Client: What surface does the binder cover on this target, a DUF1934 domain-containing protein from Mycoplasma?

Target: MQLEFKSIVLSNGNEFITQYTSSYTEDTEDEYIVLKFQDNKNKLQTIKISQNKVFIQDDLQLFELQYKKYCLIHYLVQNNHINFYTYLKQLLIDRNEIKIQYDLVDNLTNKTILASVEVNIKTN

Starting binder: MKKVILYFPETGEIIELETESDVSPAIAAVIAKAFKKKKGHLPIAYAIDEDGNEEYKYDPYNN

A model of the two together, with the target as the first chain:
Amino acid sequence: MQLEFKSIVLSNGNEFITQYTSSYTEDTEDEYIVLKFQDNKNKLQTIKISQNKVFIQDDLQLFELQYKKYCLIHYLVQNNHINFYTYLKQLLIDRNEIKIQYDLVDNLTNKTILASVEVNIKTN
Amino acid sequence: MKKVILYFPETGEIIELETESDVSPAIAAVIAKAFKKKKGHLPIAYAIDEDGNEEYKYDPYNN
Repeated sequence: MQLEFKSIVLSNGNEFITQYTSSYTEDTEDEYIVLKFQDNKNKLQTIKISQNKVFIQDDLQLFELQYKKYCLIHYLVQNNHINFYTYLKQLLIDRNEIKIQYDLVDNLTNKTILASVEVNIKTN
Repeated sequence: MKKVILYFPETGEIIELETESDVSPAIAAVIAKAFKKKKGHLPIAYAIDEDGNEEYKYDPYNN
């Protein structure tokens, strides 16, 4: 079974596109569809998707996305603790296609967008 | 070994961060903004692959 992954990251006026095809597994855990696959660098990705929430796990990082809500993310890089927020703008779940659009937001005071991410996942 | 290099043009400071995970372009922006808060100046962030090559950069001064 094959999955087509495409992401577009908009940051600082630049567009970054990542696209690949990978073998995947699909499971169901409560209300979540759980997709597991390797990315184009052979790193395990786990994406859990419900009607209004998405969890993206990559190595040791877990990103929580909730539809139209700001979720606090604690990011760690070499003993540096960095906080930011995710904001899930769109989540569309179809039989063979999932579309996820979210922002990475600096803080809740001015809500400056640091990057915008669009993910499209197609399954066979 | 993957890393992010932060270069601060106003002071000439360079900070090298070794990462366990790949740093996406979105996360590079997050890291740069966080270090602006710590240092008072916005850095350029370079994502460096395992071969030591620049994969991409976050350059807030030349967009």

Consultant: Mostly strands. The binder's helix lies across a hydrophobic patch that includes the target's Phe63, Tyr75, Ile82, Phe84, Leu104 and Leu114, with polar residues around the rim. All structures and binding effects here are predictions, not laboratory measurements. Each mutant is compared with the baseline, the best design so far, which only an improvement replaces.

Client: The binder's loop residue Val23 grazes the target's Tyr75. What does Val23Leu do to binding?

Consultant: It weakens predicted binding. Leucine also only grazes Tyr75, and small contact shifts nearby offer no clear explanation.

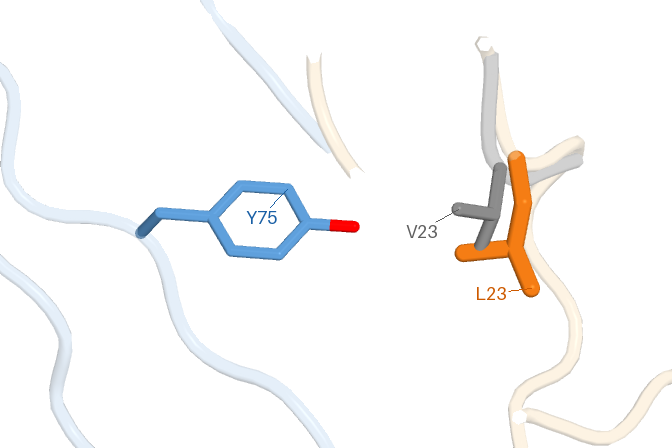
Val23Leu beside the target's Tyr75, with the old side chain gray, the new one orange and target residues blue. Throughout, dashed lines are the polar contacts of just the one model drawn; only those that persist from model to model count as bonds in the text.

Client: Ala29, in the helix, rests on the target's Leu114. Is Ala29Gln beneficial?

Consultant: No, it is modelled as detrimental. Glutamine adds hydrogen bonds to the target's Ser11 and Leu114 backbone, but the binder's Pro25 and Val30 lose the target's Val9 and Leu104, respectively. The longer side chain may unseat the helix.

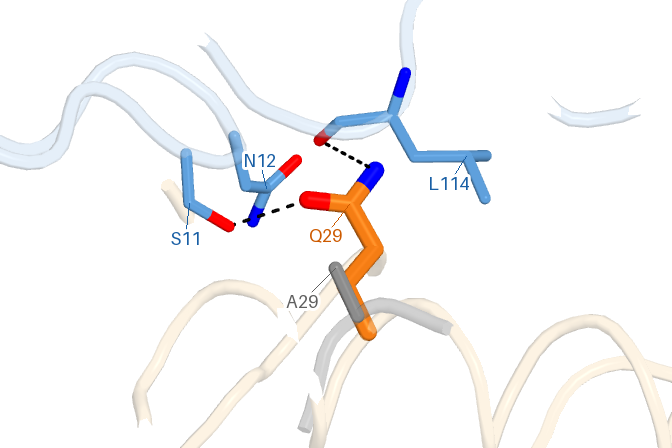
Ala29Gln with the target's Ser11, Asn12 and Leu114.

Client: Helix residue Ile31 contacts the target's Tyr75 and Ile82, while loop residue Pro60 skims its Asn12. Would Ile31Phe with Pro60Ile lose grip?

Consultant: Yes, the predicted grip loosens greatly. Phe31 keeps both partners and Ile60 meets Asn12, but the binder's Asp59 loses its backbone hydrogen bond there. A bulky ring or a looser loop could be responsible.

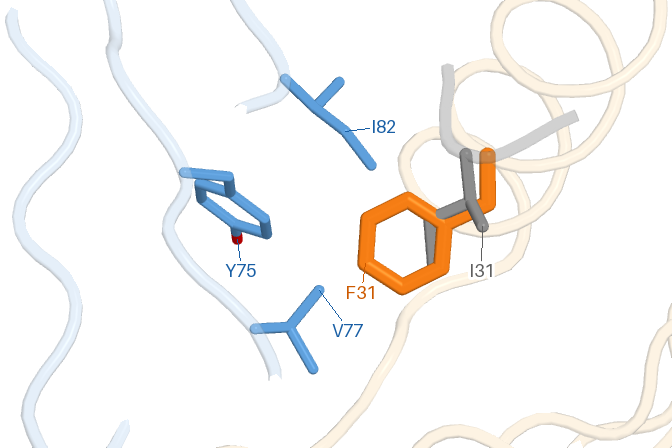
Ile31Phe with the target's Tyr75, Val77 and Ile82.

Client: Strand residue Leu17 touches the target's Val77, and helix residue Pro25 its Val9 and Phe16. Will Leu17Phe with Pro25Glu bind worse?

Consultant: Yes, far worse in the prediction. The binder has no reliable placement, so its contacts cannot be read and neither mutation can be singled out.

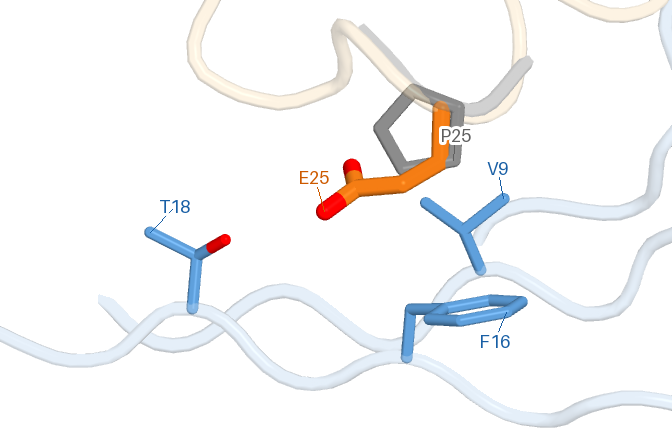
Pro25Glu with the target's Val9, Phe16 and Thr18.

Client: Lys38, in the helix, hydrogen bonds to the target's Asn80, and the terminal Asn63 to its Asn12 backbone. What do Lys38Glu and Asn63Arg do together?

Consultant: They weaken computed binding. Neither new residue holds a steady contact, so losing either rim hydrogen bond may matter.

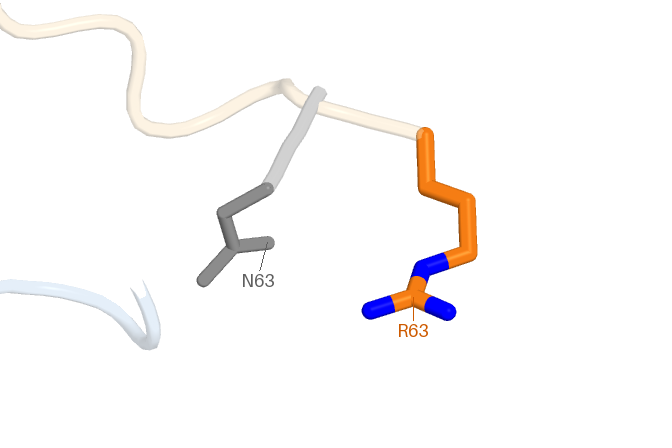
Asn63Arg, with the old binder laid onto the new pose and no target residue close enough to draw.

Client: Is Pro25Glu alone beneficial, given proline's contacts with the target's Val9 and Phe16?

Consultant: No, it is predicted to be detrimental. Glutamate keeps Phe16 but loses Val9, probably because a flexible, charged side chain suits this nonpolar spot less than a compact ring.

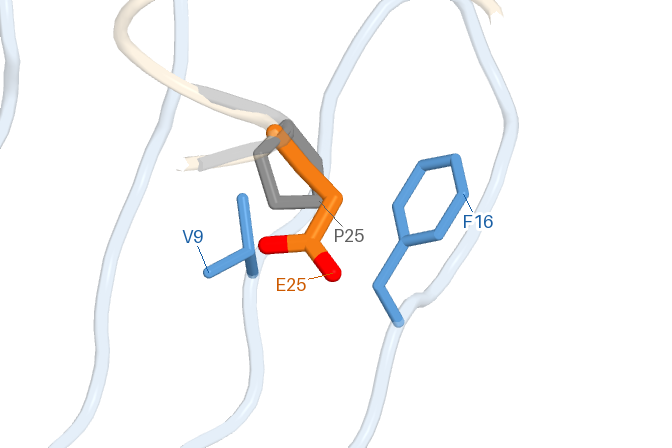
Pro25Glu with the target's Val9 and Phe16.

Client: Strand residue Glu18 has a backbone hydrogen bond to the target's Gln78, and Ser21 brushes the target's Asp58 to Gln61. Would Glu18Asp with Ser21Asn lose grip?

Consultant: No, the modelled grip stays about the same. Both contacts persist, and a bond made through the backbone plausibly tolerates a shorter side chain.

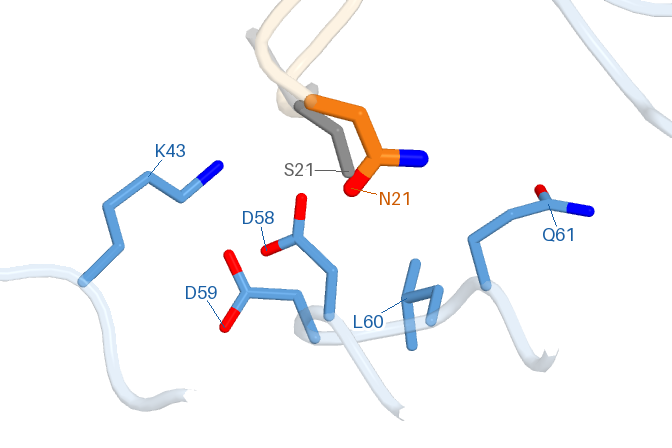
Ser21Asn with the target's Lys43, Asp58, Asp59, Leu60 and Gln61.

Client: Helix residue Lys37 forms a salt bridge with the target's Asp106. Will Lys37Gly bind worse when paired with Glu18Arg, at that Gln78 contact?

Consultant: Yes, worse by prediction. Arg18 keeps the backbone bond, but the salt bridge goes, as does the bond from the binder's Lys38 to the target's Asn80. Glycine, which also destabilizes helices, is the likelier cause, though it is not isolated.

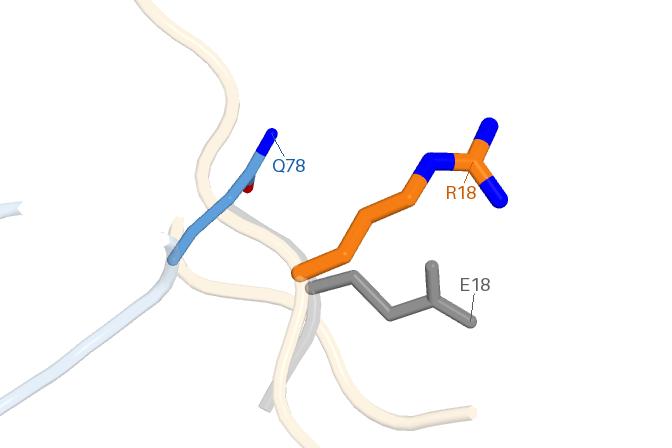
Glu18Arg with the target's Gln78.

Client: Loop residue Glu20 lightly touches the target's Asp59 and Leu60, and helix residue Ala26 sits on its Leu104. What do Glu20Pro and Ala26Leu do?

Consultant: They weaken expected binding. Pro20 makes only glancing contacts. Leu26 adds the target's Val9 and Val117, but the binder's Pro25 loses Val9 and its Ile27 loses the target's Phe63, which suggests crowding.

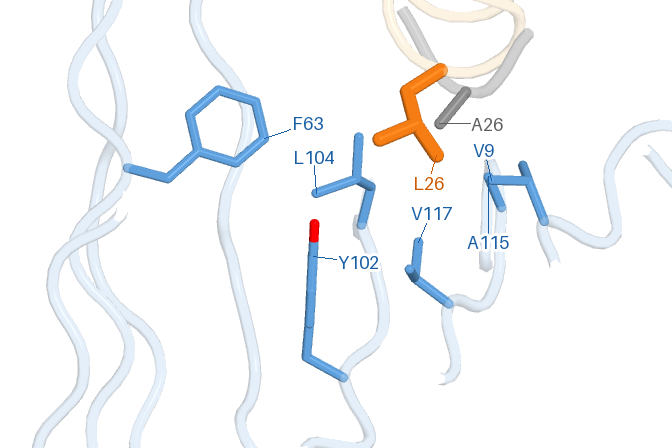
Ala26Leu with the target's Val9, Phe63, Tyr102, Leu104, Ala115 and Val117.

Client: The binder's Lys2 lies near a like charge, the target's Lys43. Is Lys2Tyr beneficial?

Consultant: No, it is predicted to be inconsequential. Tyrosine lies against Lys43 and removes the repulsion, which may be weak in this peripheral loop anyway.

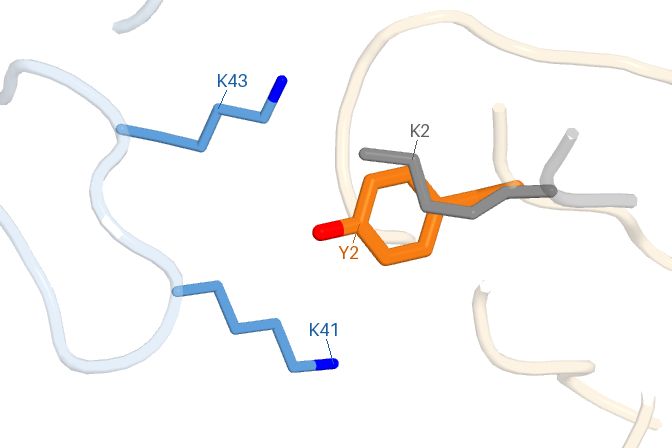
Lys2Tyr with the target's Lys41 and Lys43.

Client: Strand residue Glu16 hardly reaches the target's Gln78. Would Glu16Tyr lose grip?

Consultant: No, the computed grip is about unchanged. Tyrosine is just as marginal a contact, so it probably has little to add.

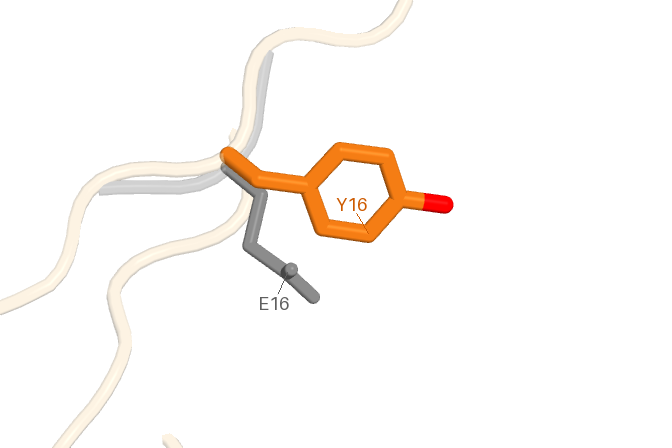
Glu16Tyr, with no target residue close enough to draw.

Client: Neither helix residue Lys36 nor loop residue Leu42 touches the target steadily. Will Lys36Tyr with Leu42Tyr bind worse?

Consultant: No, it is predicted to bind better, and both mutations enter the baseline. Neither tyrosine makes a steady target contact in this mutant, so the contacts do not explain the gain.

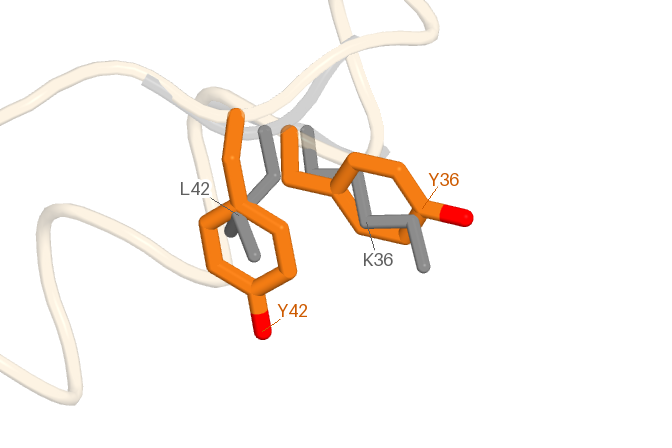
Lys36Tyr and Leu42Tyr, with no target residue close enough to draw.

Client: What does Glu18Gln do, at the backbone bond to the target's Gln78?

Consultant: Nothing notable; predicted binding holds steady. Glutamine keeps the bond and also leans on Gln78, consistent with the backbone mattering more than the side chain.

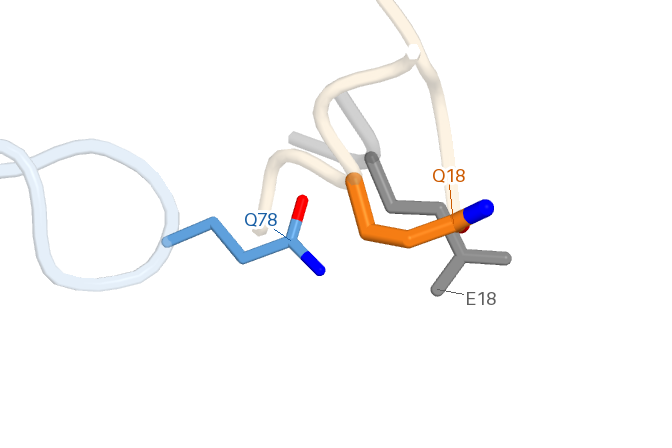
Glu18Gln with the target's Gln78.

Client: Glu20 skims the target's Asp59 and Leu60, and helix residue Ala34 contacts its Ile82. Is Glu20Trp with Ala34Thr beneficial?

Consultant: No, it is modelled as detrimental. Trp20 only brushes Leu60 and Thr34 keeps Ile82, while the binder's Ile31 loses the target's Tyr75. Branched threonine may disturb the helix, but either mutation could be at fault.

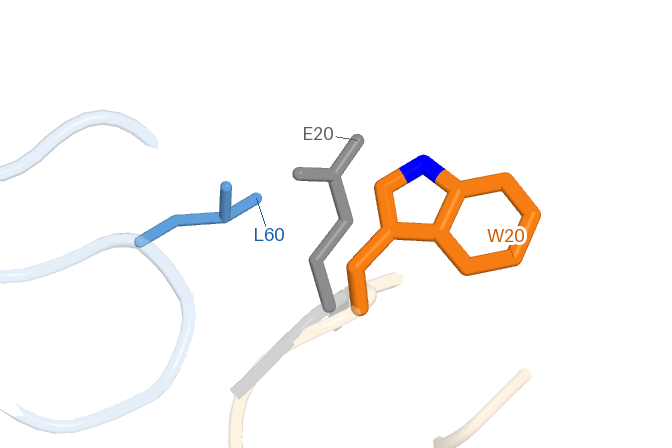
Glu20Trp with the target's Leu60.

Client: Loop residue Asp22 sits near the target's similarly charged Asp39. Would Asp22Trp lose grip?

Consultant: No, the expected grip stays much the same. The repulsion goes, but tryptophan merely grazes the target's Asp58, apparently finding no pocket.

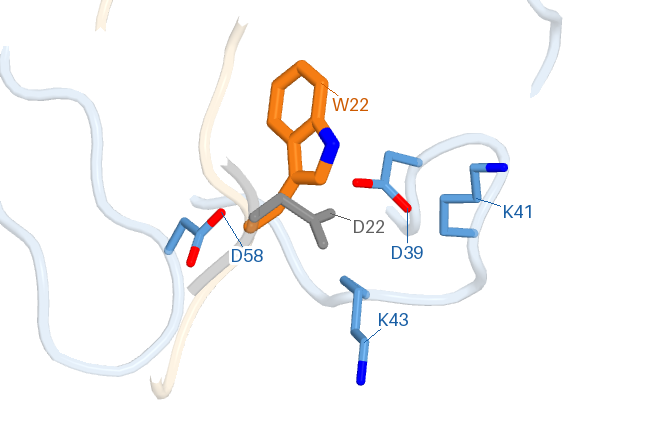
Asp22Trp with the target's Asp39, Lys41, Lys43 and Asp58.

Client: Helix residue Lys33 touches the target's Leu114 and forms a salt bridge with its Asp106. Will Lys33Tyr bind worse?

Consultant: No, better in the prediction, and it joins the baseline. Tyrosine gives up the salt bridge but lies against both residues, while the binder's Lys37 keeps its own bridge and adds packing with Asp106. The ring may cover this partly nonpolar edge better. Other contacts shift too: the binder's Ala26 gains the target's Val9, while its Ala29 loses Leu114.

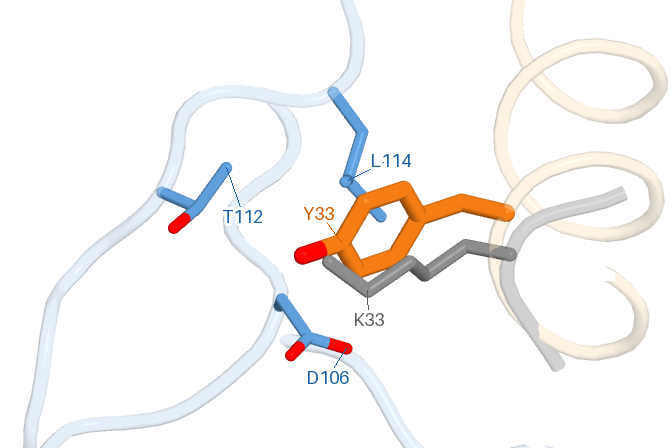
Lys33Tyr with the target's Asp106, Thr112 and Leu114.

Client: What does Leu17Glu do, where leucine rests on the target's Val77?

Consultant: It weakens modelled binding. Glutamate still touches Val77, and the binder's Glu18 gains a backbone-to-backbone bond with the target's Gln78. Placing a charge against valine probably costs more than that bond returns.

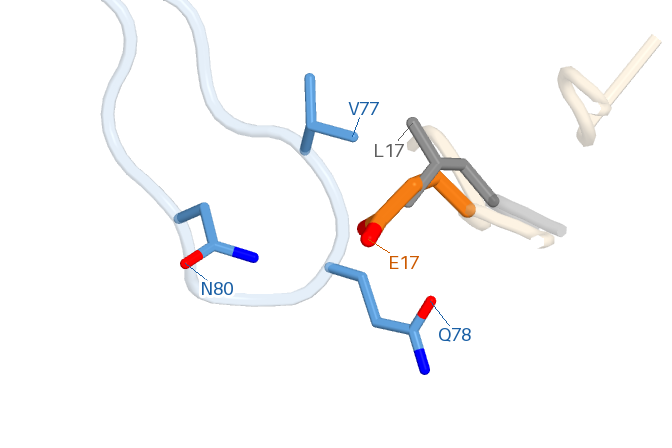
Leu17Glu with the target's Val77, Gln78 and Asn80.

Client: Lys37 both touches and pairs its charge with the target's Asp106. Is Lys37Arg beneficial?

Consultant: No, it is inconsequential by prediction. Arginine loses the packing but keeps the salt bridge, suggesting that either positive side chain serves.

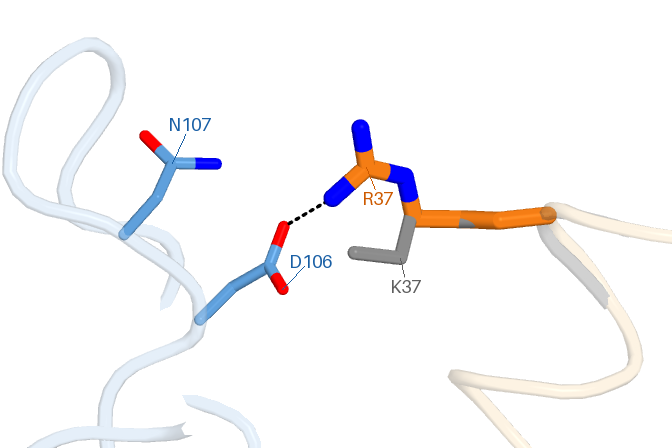
Lys37Arg with the target's Asp106 and Asn107.

Client: Ala26 now touches the target's Val9, and Lys38 bonds to its Asn80. Would Ala26Ile with Lys38His lose grip?

Consultant: Yes, the predicted grip loosens greatly. His38 holds no steady contact. Ile26 reaches the target's Val9, Phe63, Leu104 and Val117, but the binder's Pro25, Ile27 and Val30 lose Val9, Phe84 and Leu104, respectively. Bulk may prop the helix away, though the lost hydrogen bond could contribute too.

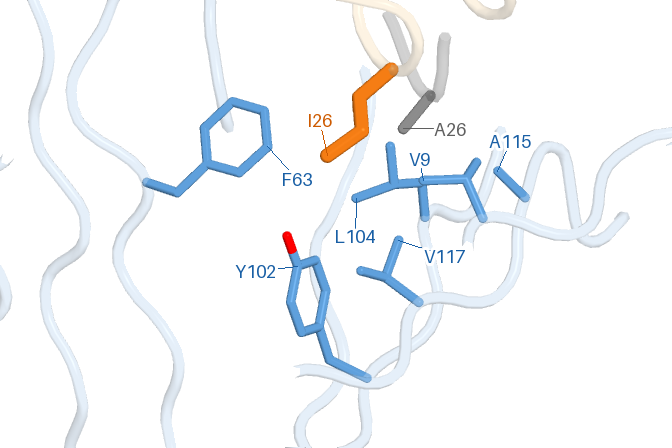
Ala26Ile with the target's Val9, Phe63, Tyr102, Leu104, Ala115 and Val117.

Client: Which design is best overall?

Consultant: The one carrying Lys33Tyr, Lys36Tyr and Leu42Tyr, which is predicted to bind far better than the start. In its confidently modelled interface, Tyr42 does hydrogen bond to the target's Asn12.

Final binder: MKKVILYFPETGEIIELETESDVSPAIAAVIAYAFYKKKGHYPIAYAIDEDGNEEYKYDPYNN

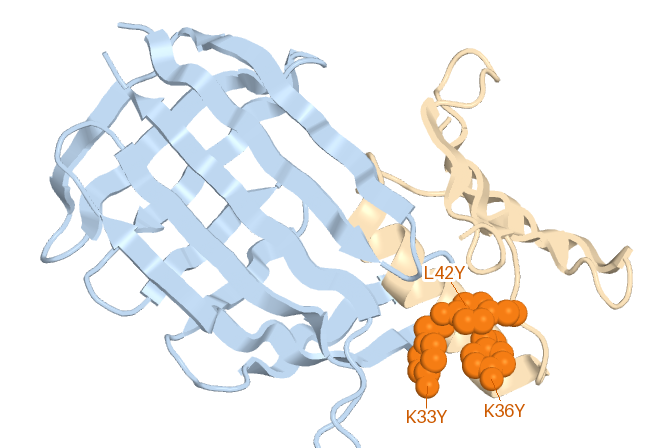
The whole final complex, with the target pale blue, the binder pale orange and side chains that differ from the start as orange spheres.

Client: What does this target want from a binder?

Consultant: The predictions favor a closely seated helix, with the binder's Pro25, Ile27, Val30 and Ile31 covering the hydrophobic patch and alanines at 26, 29 and 34. They also favor Leu17 against the target's Val77, Tyr33 over its Leu114, a positive residue at 37 for its Asp106, and Lys38 for its Asn80. The tyrosines at binder positions 36 and 42 are supported only as a pair, while 2, 16, 18, 21 and 22 tolerate some change.

They disfavor negative charge at binder positions 17 and 25, leucine at 23, and bulk in place of those alanines, although the evidence for 26, 34 and 38 comes only from double mutants. Extra contacts at one position tend not to pay when its neighbors lose theirs.